Q: The target is the C-terminal region of a transposase from the Bacillus cereus group, and the binder is an 89-residue miniprotein.
Target sequence: MPVYDITYLFYRKGKKAYLSCVKDSTTREILAYHVSSSLQMDIVYQTLDNLKERLGEVIHPEALLHSDQGIHYTHPEFQKRVREMGIRQSMSRRGNCLDNAPMESFFGHMKDELDYKDCQTFESLELNIKDYMEEYNYNRYQWTLKKMAPIEYRNHLLSA
Starting binder sequence: MSPEEIAERILERISELSMEELMELLRELLEESGGDQDLMVSALKEVLKRLNEEDQAFLMGAMLGAVPERVFAKAHFFLMRLRKRQAAQ

Predicted structure:
């Protein structure tokens, strides 16, 4: 089940960027992301475009995108775009932080593991995040996934 | 114990230890540090900077079996970045 969230990244002594992510809650794979200097709606629209490319033409009829009740996800145009992708949308109940814990854990791990604060430019930050996302999906072993990386674990589940 | 002291204990012995002996040393050092993962990460980063590629791989293999996930992950991404900087020179 895909989970959606946005986090802040502070780099170069107070410069601010935003990371928008969709993560598979079962395999922990990052399915789509986008980095922006702006928290305008385009950050989530670009992430949805990237998700559409990743998912391809055939989407499971019961596919579900989960988020909190943030302003981006309650926006009518966002909801329209998710619906047009053939994906159902769900949102956490107000004050229920347990529903979003998987994404919060990912952002915590990423911020702890990626040395991004020393990036001097937005372009360098983008490149470092791209490298992190690729390495994460393919090689970030997770003890709770039988010491497999997310894509390795997905392949393990598909062959079982 | 300082990160430098931990690093030197590893560097002094890594070339003569088997994988199992290195795993035991890592467990010992983590226990002696009171389970201080940040201290252990600082030390392991210093060791990785001073090892050749073969010994880096050997150390990463021992970590996989001997240190907590967080320690392994931080060392792994550090090594990835270190090797990318070296390849760019």
């Amino acid at each position: 089940m895909p989970v959606y969230d946005i986090t802040y990244l502070f780099y170069r002594k107070g410069k601010k960027a935003y990371l928008s992510c969709v993560k598979d809650s079962t395999t922990r794979e990052i399915l789509a992301y986008h980095v922006s200097s702006s928290l305008q709606m385009d950050i989530v629209y670009q992430t949805l475009d990237n998700l559409k490319e990743r998912l391809g033409e055939v989407i499971h009829p019961e596919a579900l995108l989960h988020s909190d009740q943030g302003i981006h996800y309650t926006h009518p145009e966002f909801q329209k775009r998710v619906r047009e992708m053939g994906i159902r949308q769900s949102m956490s109940r107000r004050g229920n932080c347990l529903d979003n814990a998987p994404m919060e854990s990912f952002f915590g791990h990423m911020k702890d593991e990626l040395d991004y604060k020393d990036c001097q430019t937005f372009e360098s930050l983008e490149l470092n995040i791209k490298d992190y996302m690729e390495e994460y999906n393919y090689n970030r072993y997770q003890w709770t996934l039988k010491k497999m990386a997310p894509i390795e674990y997905r392949n393990h589940l598909l062959s079982a | 114990m300082s990160p430098e002291e931990i690093a030197e204990r590893i560097l002094e012995r890594i070339s003569e230890l088997s994988m199992e002996e290195l795993m035991e040393l890592l467990r010992e050092l983590l226990e002696e540090s009171g389970g201080d993962q940040d201290l252990m990460v600082s030390a392991l980063k210093e060791v990785l900077k001073r090892l050749n590629e073969e010994d880096q791989a050997f150390l990463m293999g021992a970590m996989l079996g001997a240190v907590p996930e967080r320690v392994f992950a931080k060392a792994h991404f550090f090594l990835m970045r270190l090797r990318k900087r070296q390849a760019a020179q």
Nobody has made or tested any of these binders; the structures and the effects on binding are all computed. Round 1 takes the binder's Leu64, in helix 4. Its side chain packs against the target's Trp143, and its backbone hydrogen-bonds to the target's Lys147. The mutation is Leu64 to Glu. What happens to binding in this variant?

A: It is predicted to go down, by a wide margin. The model no longer settles on one way of docking, so there are no new contacts to read. A likely reason is that Glu puts a charged group where a greasy side chain was resting on the Trp143 ring. The running best keeps Leu64.

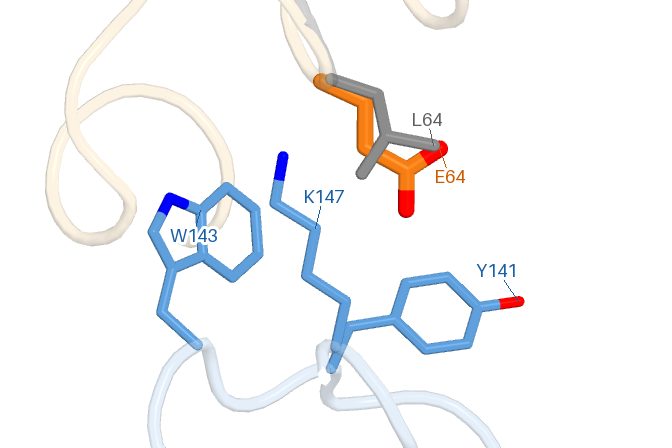
Leu64 to Glu, laid onto the earlier design's pose, with the old side chain in gray, the new one in orange and the target's Tyr141, Trp143 and Lys147 in blue. These views use one predicted model apiece and draw its polar contacts as dashes; the text follows the consensus of the predictions, so the two can differ.

Q: Round 2 moves to helix 5, which supplies most of the interface. The binder's Phe77 packs among the target's Glu113, Tyr132, Glu135 and Arg140. How does Phe77 to Asn look for binding?

A: Poor; binding is predicted to deteriorate badly. Again no dependable docked arrangement comes out. Asn is smaller and polar, so it probably can't replace the packing that the Phe ring provides. Phe77 stays.

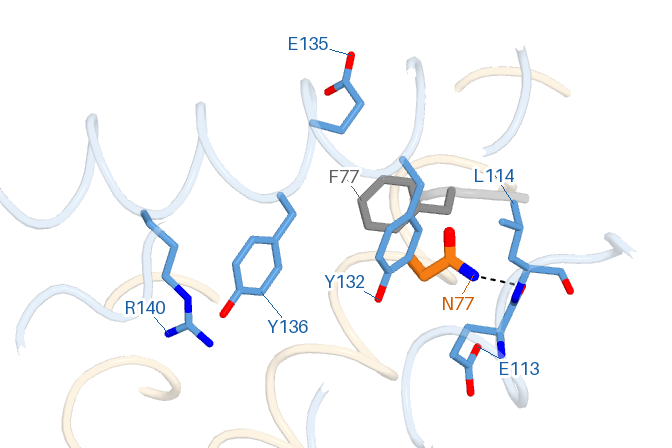
Phe77 to Asn, shown with the target's Glu113, Leu114, Tyr132, Glu135, Tyr136 and Arg140.

Q: Round 3 is Arg81 to Gln, also in helix 5. The binder's Arg81 side chain hydrogen-bonds to the backbone of the target's Glu113 and packs against the target's Asp115. Does the binder bind the target better with Gln there?

A: Yes, better, according to the prediction. Gln81 packs on the target's Leu114 and Asp115, and its side chain hydrogen-bonds to the backbone of Asp115 and to Asn128. Gln is neutral but polar, and here that seems to suit a mixed set of partners better than a full positive charge does. Gln81 joins the running best.

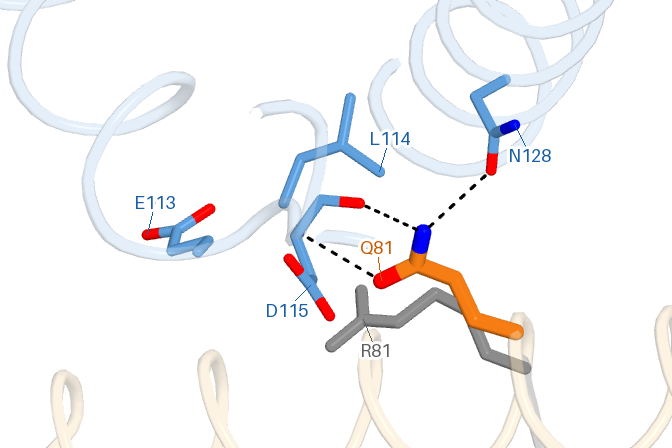
Arg81 to Gln, shown with the target's Glu113, Leu114, Asp115 and Asn128.

Q: Round 4 starts from the design with Gln81 and returns to the binder's Phe77, which now also touches the target's Tyr136, along with Glu113, Tyr132, Glu135 and Arg140. If Phe77 to Trp were made, would you call the result a stronger or weaker binder?

A: Weaker, and by a lot, as predicted. The docking becomes unreliable. Trp is aromatic like Phe, so aromaticity alone is evidently not enough; its larger ring system may simply not fit among those five residues. Phe77 stays again.

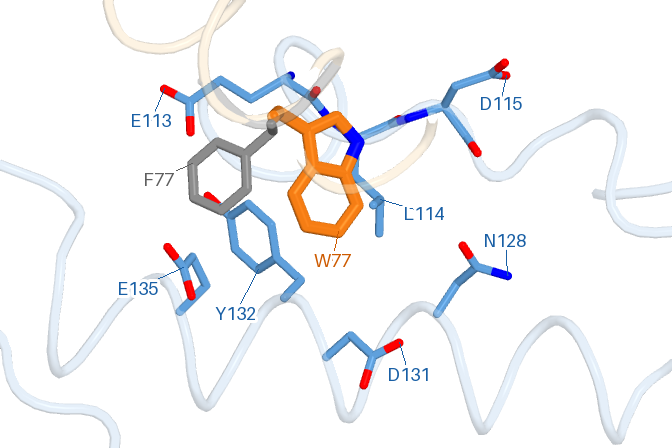
Phe77 to Trp, laid onto the earlier design's pose, with the target's Glu113, Leu114, Asp115, Asn128, Asp131, Tyr132 and Glu135.

Q: Round 5 is Met80 to Phe, one helical turn from Phe77. The binder's Met80 packs on the target's Asp131 and Glu135. Would this mutation leave the binder binding the target any differently from the running best?

A: Yes, more strongly, the models suggest. Phe80 packs on the same two target residues, while the binder's His76 loses its packing on Glu135. That list doesn't explain the gain. A bulkier, aromatic side chain may cover the surface better, but this is a guess. The running best now carries Phe80 and Gln81.

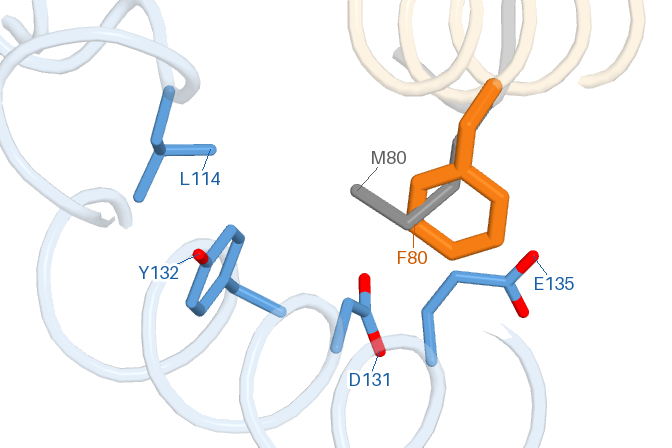
Met80 to Phe, shown with the target's Leu114, Asp131, Tyr132 and Glu135.

Q: Round 6 is Arg70 to Tyr, near the start of helix 5. The binder's Arg70 forms a salt bridge with the target's Asp112. What happens to binding in this variant?

A: It is expected to go down, clearly though not drastically. Tyr70 holds no steady contact with the target. Nearby, the binder's Glu69 gains a hydrogen bond to the backbone of Trp143 but loses its salt bridge with Arg140. Lys74 picks up His109 and Glu113 while giving up its hydrogen bond to the Asp112 backbone, and Ala73 no longer packs on Glu113. The simplest reading is that an uncharged Tyr can't replace the salt bridge to Asp112. Arg70 stays.

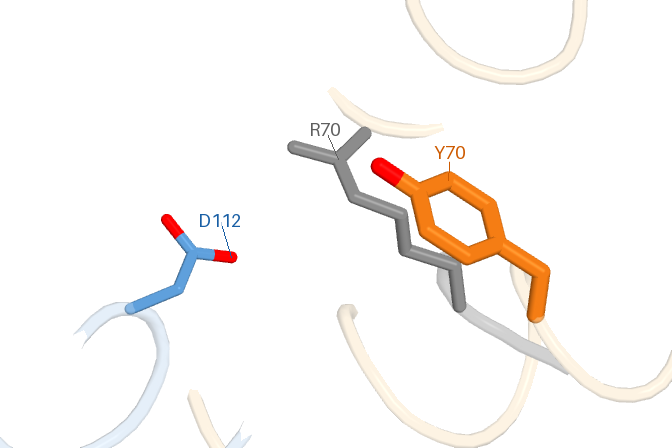
Arg70 to Tyr, shown with the target's Asp112.

Q: Round 7 tries the binder's Phe77 once more, this time Phe77 to Leu. The Phe ring still packs on the target's Glu113, Tyr132, Glu135, Tyr136 and Arg140. How does the mutation look for binding?

A: Poor; a large loss is predicted. Leu77 packs on the target's Leu114, Tyr132 and Glu135 only, and the whole binder shifts. In the new pose, the binder's Leu64 loses both its contacts, with Trp143 and Lys147, and Glu69 loses its salt bridge with Arg140. Lys45 gains a salt bridge with Asp115, and His76 packs on Glu135 and Asn139, but these don't appear to compensate. Leu is greasy, yet it is smaller than Phe and has no ring, so it probably fills the site less well.

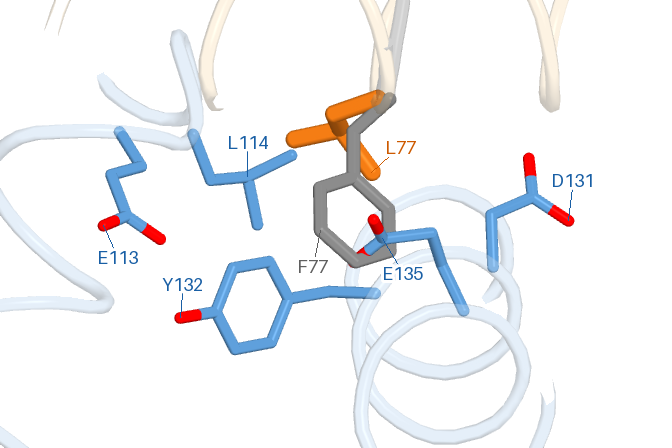
Phe77 to Leu, with the old binder laid onto the new pose and the target's Glu113, Leu114, Asp131, Tyr132 and Glu135 drawn.

Q: Round 8 is Phe80 to Leu, at the position that was Met in the starting design. The binder's Phe80 packs on the target's Asp131 and Glu135. Does the binder bind the target better with Leu80?

A: No, much worse, by prediction. The model finds no consistent docked pose. Leu is hydrophobic too, so the likely shortfall is the size or aromatic character of the Phe ring. The running best keeps Phe80.

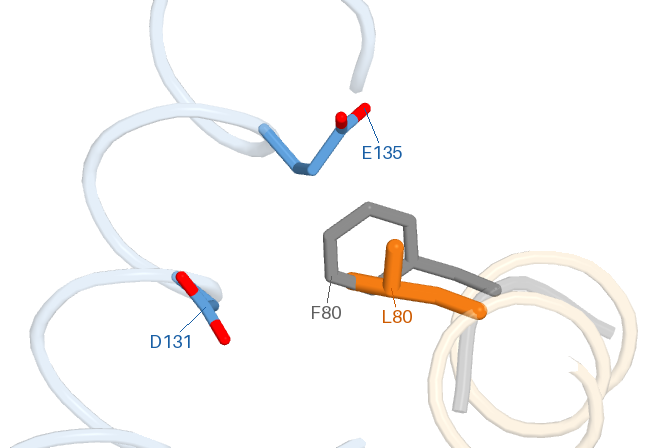
Phe80 to Leu, shown with the target's Asp131 and Glu135.

Q: Round 9 is Ala73 to Lys. The binder's small Ala73 packs on the target's Glu113. If this mutation were made, would you call the result a stronger or weaker binder?

A: Weaker, with a severe drop predicted, and the docked pose is lost. On charge alone, Lys facing Glu113 might have looked attractive. The more likely trouble is size, with a long side chain placed where a very small one fits closely. Ala73 stays.

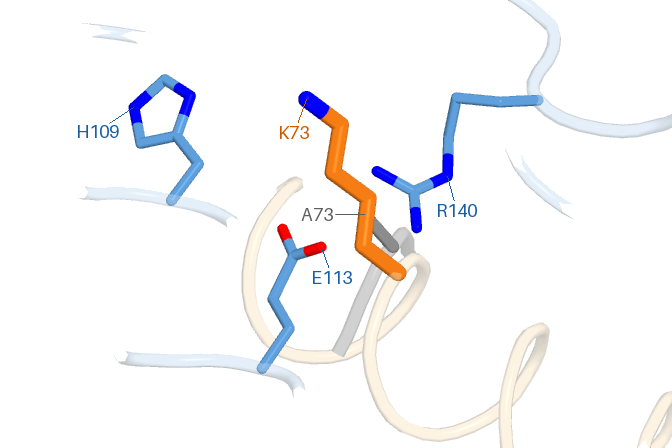
Ala73 to Lys, shown with the target's His109, Glu113 and Arg140.

Q: Round 10 is Gln81 to Glu, a change of similar size. The binder's Gln81 packs on the target's Leu114 and Asp115, and hydrogen-bonds to the Asp115 backbone and to Asn128. Would Glu81 leave the binder binding the target any differently from the running best?

A: Yes, far more weakly, as modelled, with no trustworthy pose. Since the two side chains are so alike in size, charge is the natural suspect: Glu81 would bring a negative group close to the target's negative Asp115. Gln81 stays.

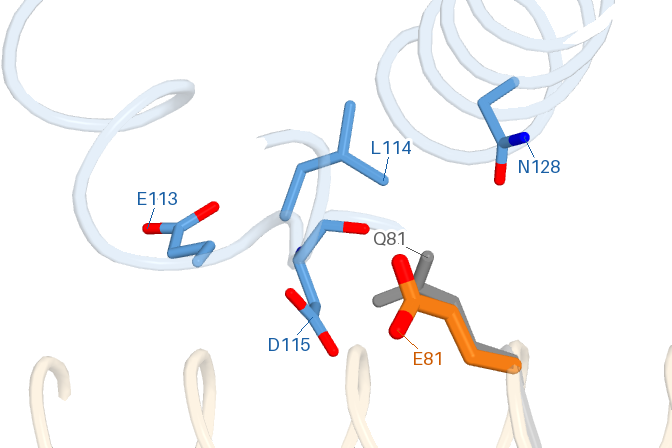
Gln81 to Glu, laid onto the earlier design's pose, with the target's Glu113, Leu114, Asp115 and Asn128.

Q: Round 11 is Lys84 to Tyr, further along helix 5. The binder's Lys84 packs on the target's Asp131 and forms a salt bridge with it. What happens to binding in this variant?

A: It is predicted to fall sharply. Tyr84 makes only light contact with the target's Lys130, Asp131 and Glu134, and the pose moves. The binder's Met19 now packs on Pro150, Ile151 and Arg154, while Leu64 loses its backbone hydrogen bond to Lys147 and Glu69 loses its contacts with Arg140 and Trp143 in part, including the Arg140 salt bridge. Tyr has no positive charge to pair with Asp131, which probably matters here. Lys84 stays.

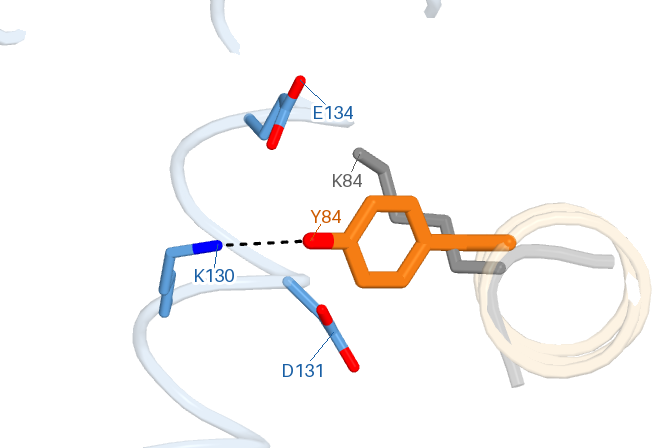
Lys84 to Tyr, with the old binder laid onto the new pose and the target's Lys130, Asp131 and Glu134 drawn.

Q: Round 12 goes back to the binder's Arg70, still in its salt bridge with the target's Asp112, and makes it Met. How does Arg70 to Met look for binding?

A: Poor; the predicted loss is large. Met70 has no lasting contact with the target. The binder's Glu69 gains a hydrogen bond to the Trp143 backbone, but Lys74 loses its bond to the Asp112 backbone and Gln81 loses Asn128. As with Tyr, an uncharged side chain can't form the salt bridge to Asp112.

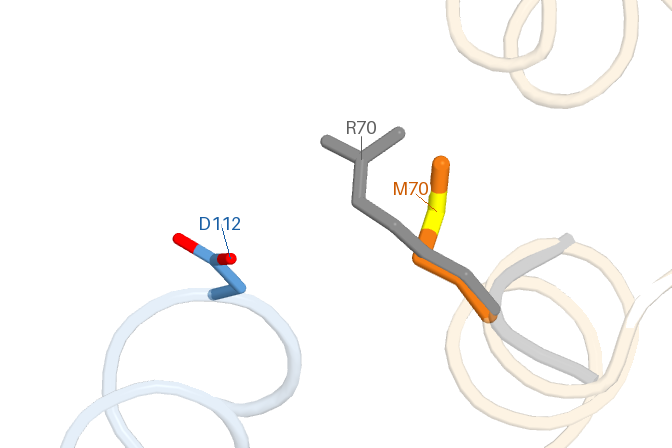
Arg70 to Met, shown with the target's Asp112.

Q: Round 13 is Phe77 to Tyr, which keeps the ring and adds one hydroxyl group. The binder's Phe77 packs on the target's Glu113, Tyr132, Glu135, Tyr136 and Arg140. Does the binder bind the target better with Tyr77?

A: No, far worse, the prediction says, and the docking is no longer clear. The ring itself is kept, so the added polar hydroxyl is the likely problem, perhaps because the site has no good place for it. Phe77 remains.

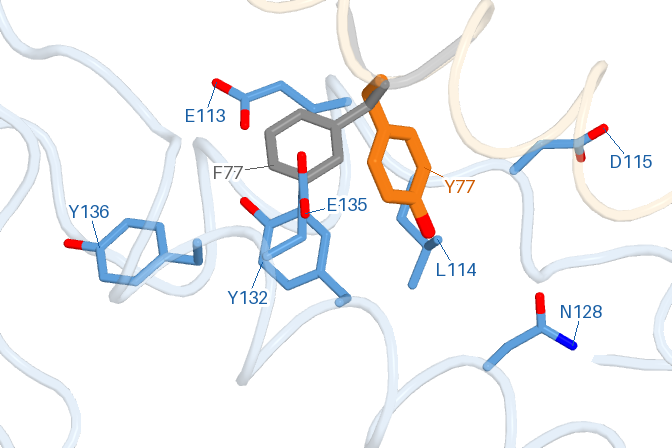
Phe77 to Tyr, laid onto the earlier design's pose, with the target's Glu113, Leu114, Asp115, Asn128, Tyr132, Glu135 and Tyr136.

Q: Round 14 is Gln81 to Leu. The binder's Gln81 still has its packing on the target's Leu114 and Asp115 and its hydrogen bonds to the Asp115 backbone and Asn128. If this mutation were made, would you call the result a stronger or weaker binder?

A: Weaker, by a wide predicted margin, with no settled pose. Leu's side chain can't hydrogen-bond, so both of those bonds would have to go, and one greasy neighbor, Leu114, is apparently not enough to make up for them. Gln81 stays.

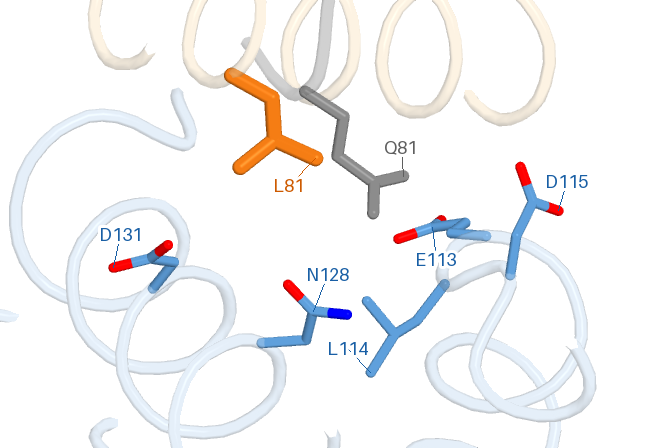
Gln81 to Leu, shown with the target's Glu113, Leu114, Asp115, Asn128 and Asp131.

Q: Round 15 is Arg70 to Lys, which keeps the positive charge opposite the target's Asp112, the salt-bridge partner of the binder's Arg70. Would it leave the binder binding the target any differently from the running best?

A: Yes, more weakly, in the computed ranking, though the drop is not among the largest. Lys70 makes no steady contact with the target. Glu69 gains the Trp143 backbone bond, but Ala73 loses its packing on Glu113, Lys74 its bond to the Asp112 backbone, and Gln81 its bond to Asn128. A positive charge alone is therefore not sufficient; the shorter Lys may not hold Asp112 as Arg does.

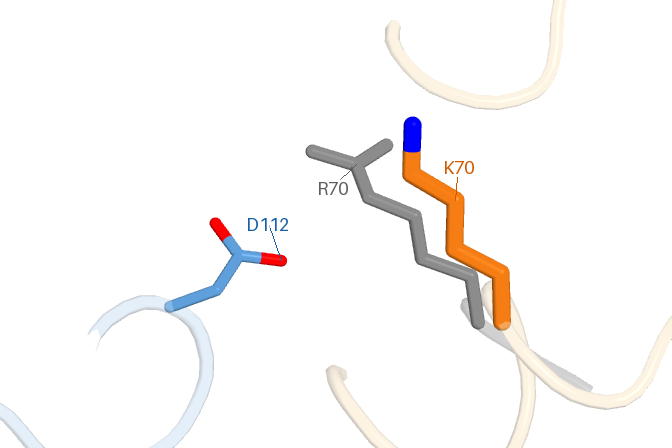
Arg70 to Lys, shown with the target's Asp112.

Q: Round 16 returns to helix 4 with Leu64 to Phe. The binder's Leu64 packs on the target's Trp143, and its backbone hydrogen-bonds to Lys147. What happens to binding in this variant?

A: It likely goes up, by a plain margin in the predictions. Phe64 packs on the target's Tyr141, Trp143 and Lys147, and the backbone bond to Lys147 remains. Elsewhere, the binder's Glu69 gains a hydrogen bond to the Trp143 backbone, and His76 packs on Glu135. A larger aromatic side chain probably covers more of this ring-rich patch. Phe64 joins the running best.

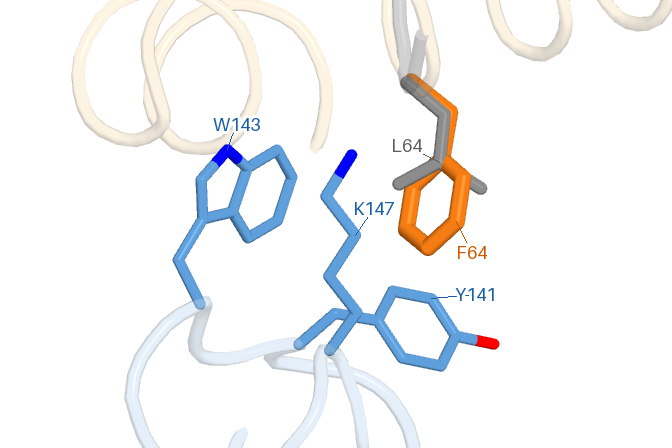
Leu64 to Phe, shown with the target's Tyr141, Trp143 and Lys147.

Q: Which design stands at the end, and how does it compare with the start?

A: The last running best, which carries Leu64 to Phe, Met80 to Phe and Arg81 to Gln. It is predicted to bind far better than the starting design, and its modelled interface is a confident one.
Final binder sequence: MSPEEIAERILERISELSMEELMELLRELLEESGGDQDLMVSALKEVLKRLNEEDQAFLMGAMFGAVPERVFAKAHFFLFQLRKRQAAQ

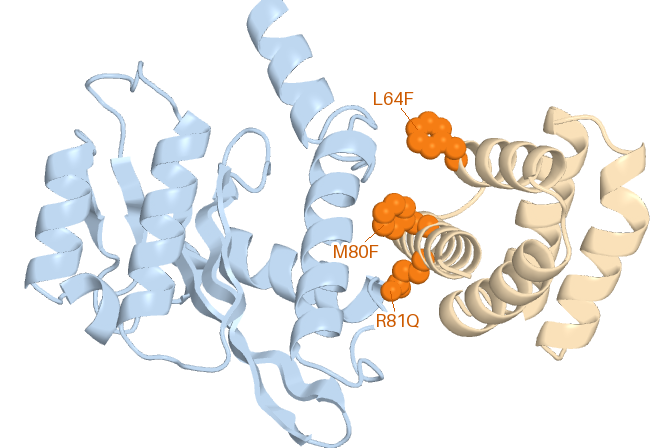
The whole final complex, with the target in pale blue, the binder in pale orange and the side chains that differ from the start as orange spheres.

Q: What does this target want from a binder?

A: The predictions favor a helix whose greasy and charged side chains each meet a matching part of the target. At position 77, keep Phe: Asn, Leu, Tyr and Trp all look much worse, so the site seems selective for size, shape and lack of polarity together. At 80, Phe is favored over both Met and Leu. At 64, beside the target's Trp143, a large aromatic is favored over Leu, and a negative charge is best avoided.

At 81, near Asp115 and Asn128, the favored side chain is neutral and able to hydrogen-bond. Gln outranks Arg, while Glu and Leu both do badly. At 70, Arg is favored for its salt bridge with Asp112; Lys, Tyr and Met all lose that contact, though neighboring contacts change too, so the loss can't be pinned on the salt bridge alone. At 84, Lys is favored opposite Asp131, and at 73 a small Ala against Glu113, but each rests on a single substitution. The binder's Glu69, Phe72, Lys74 and His76 also touch the target in the final model, but none was mutated, so their importance remains open.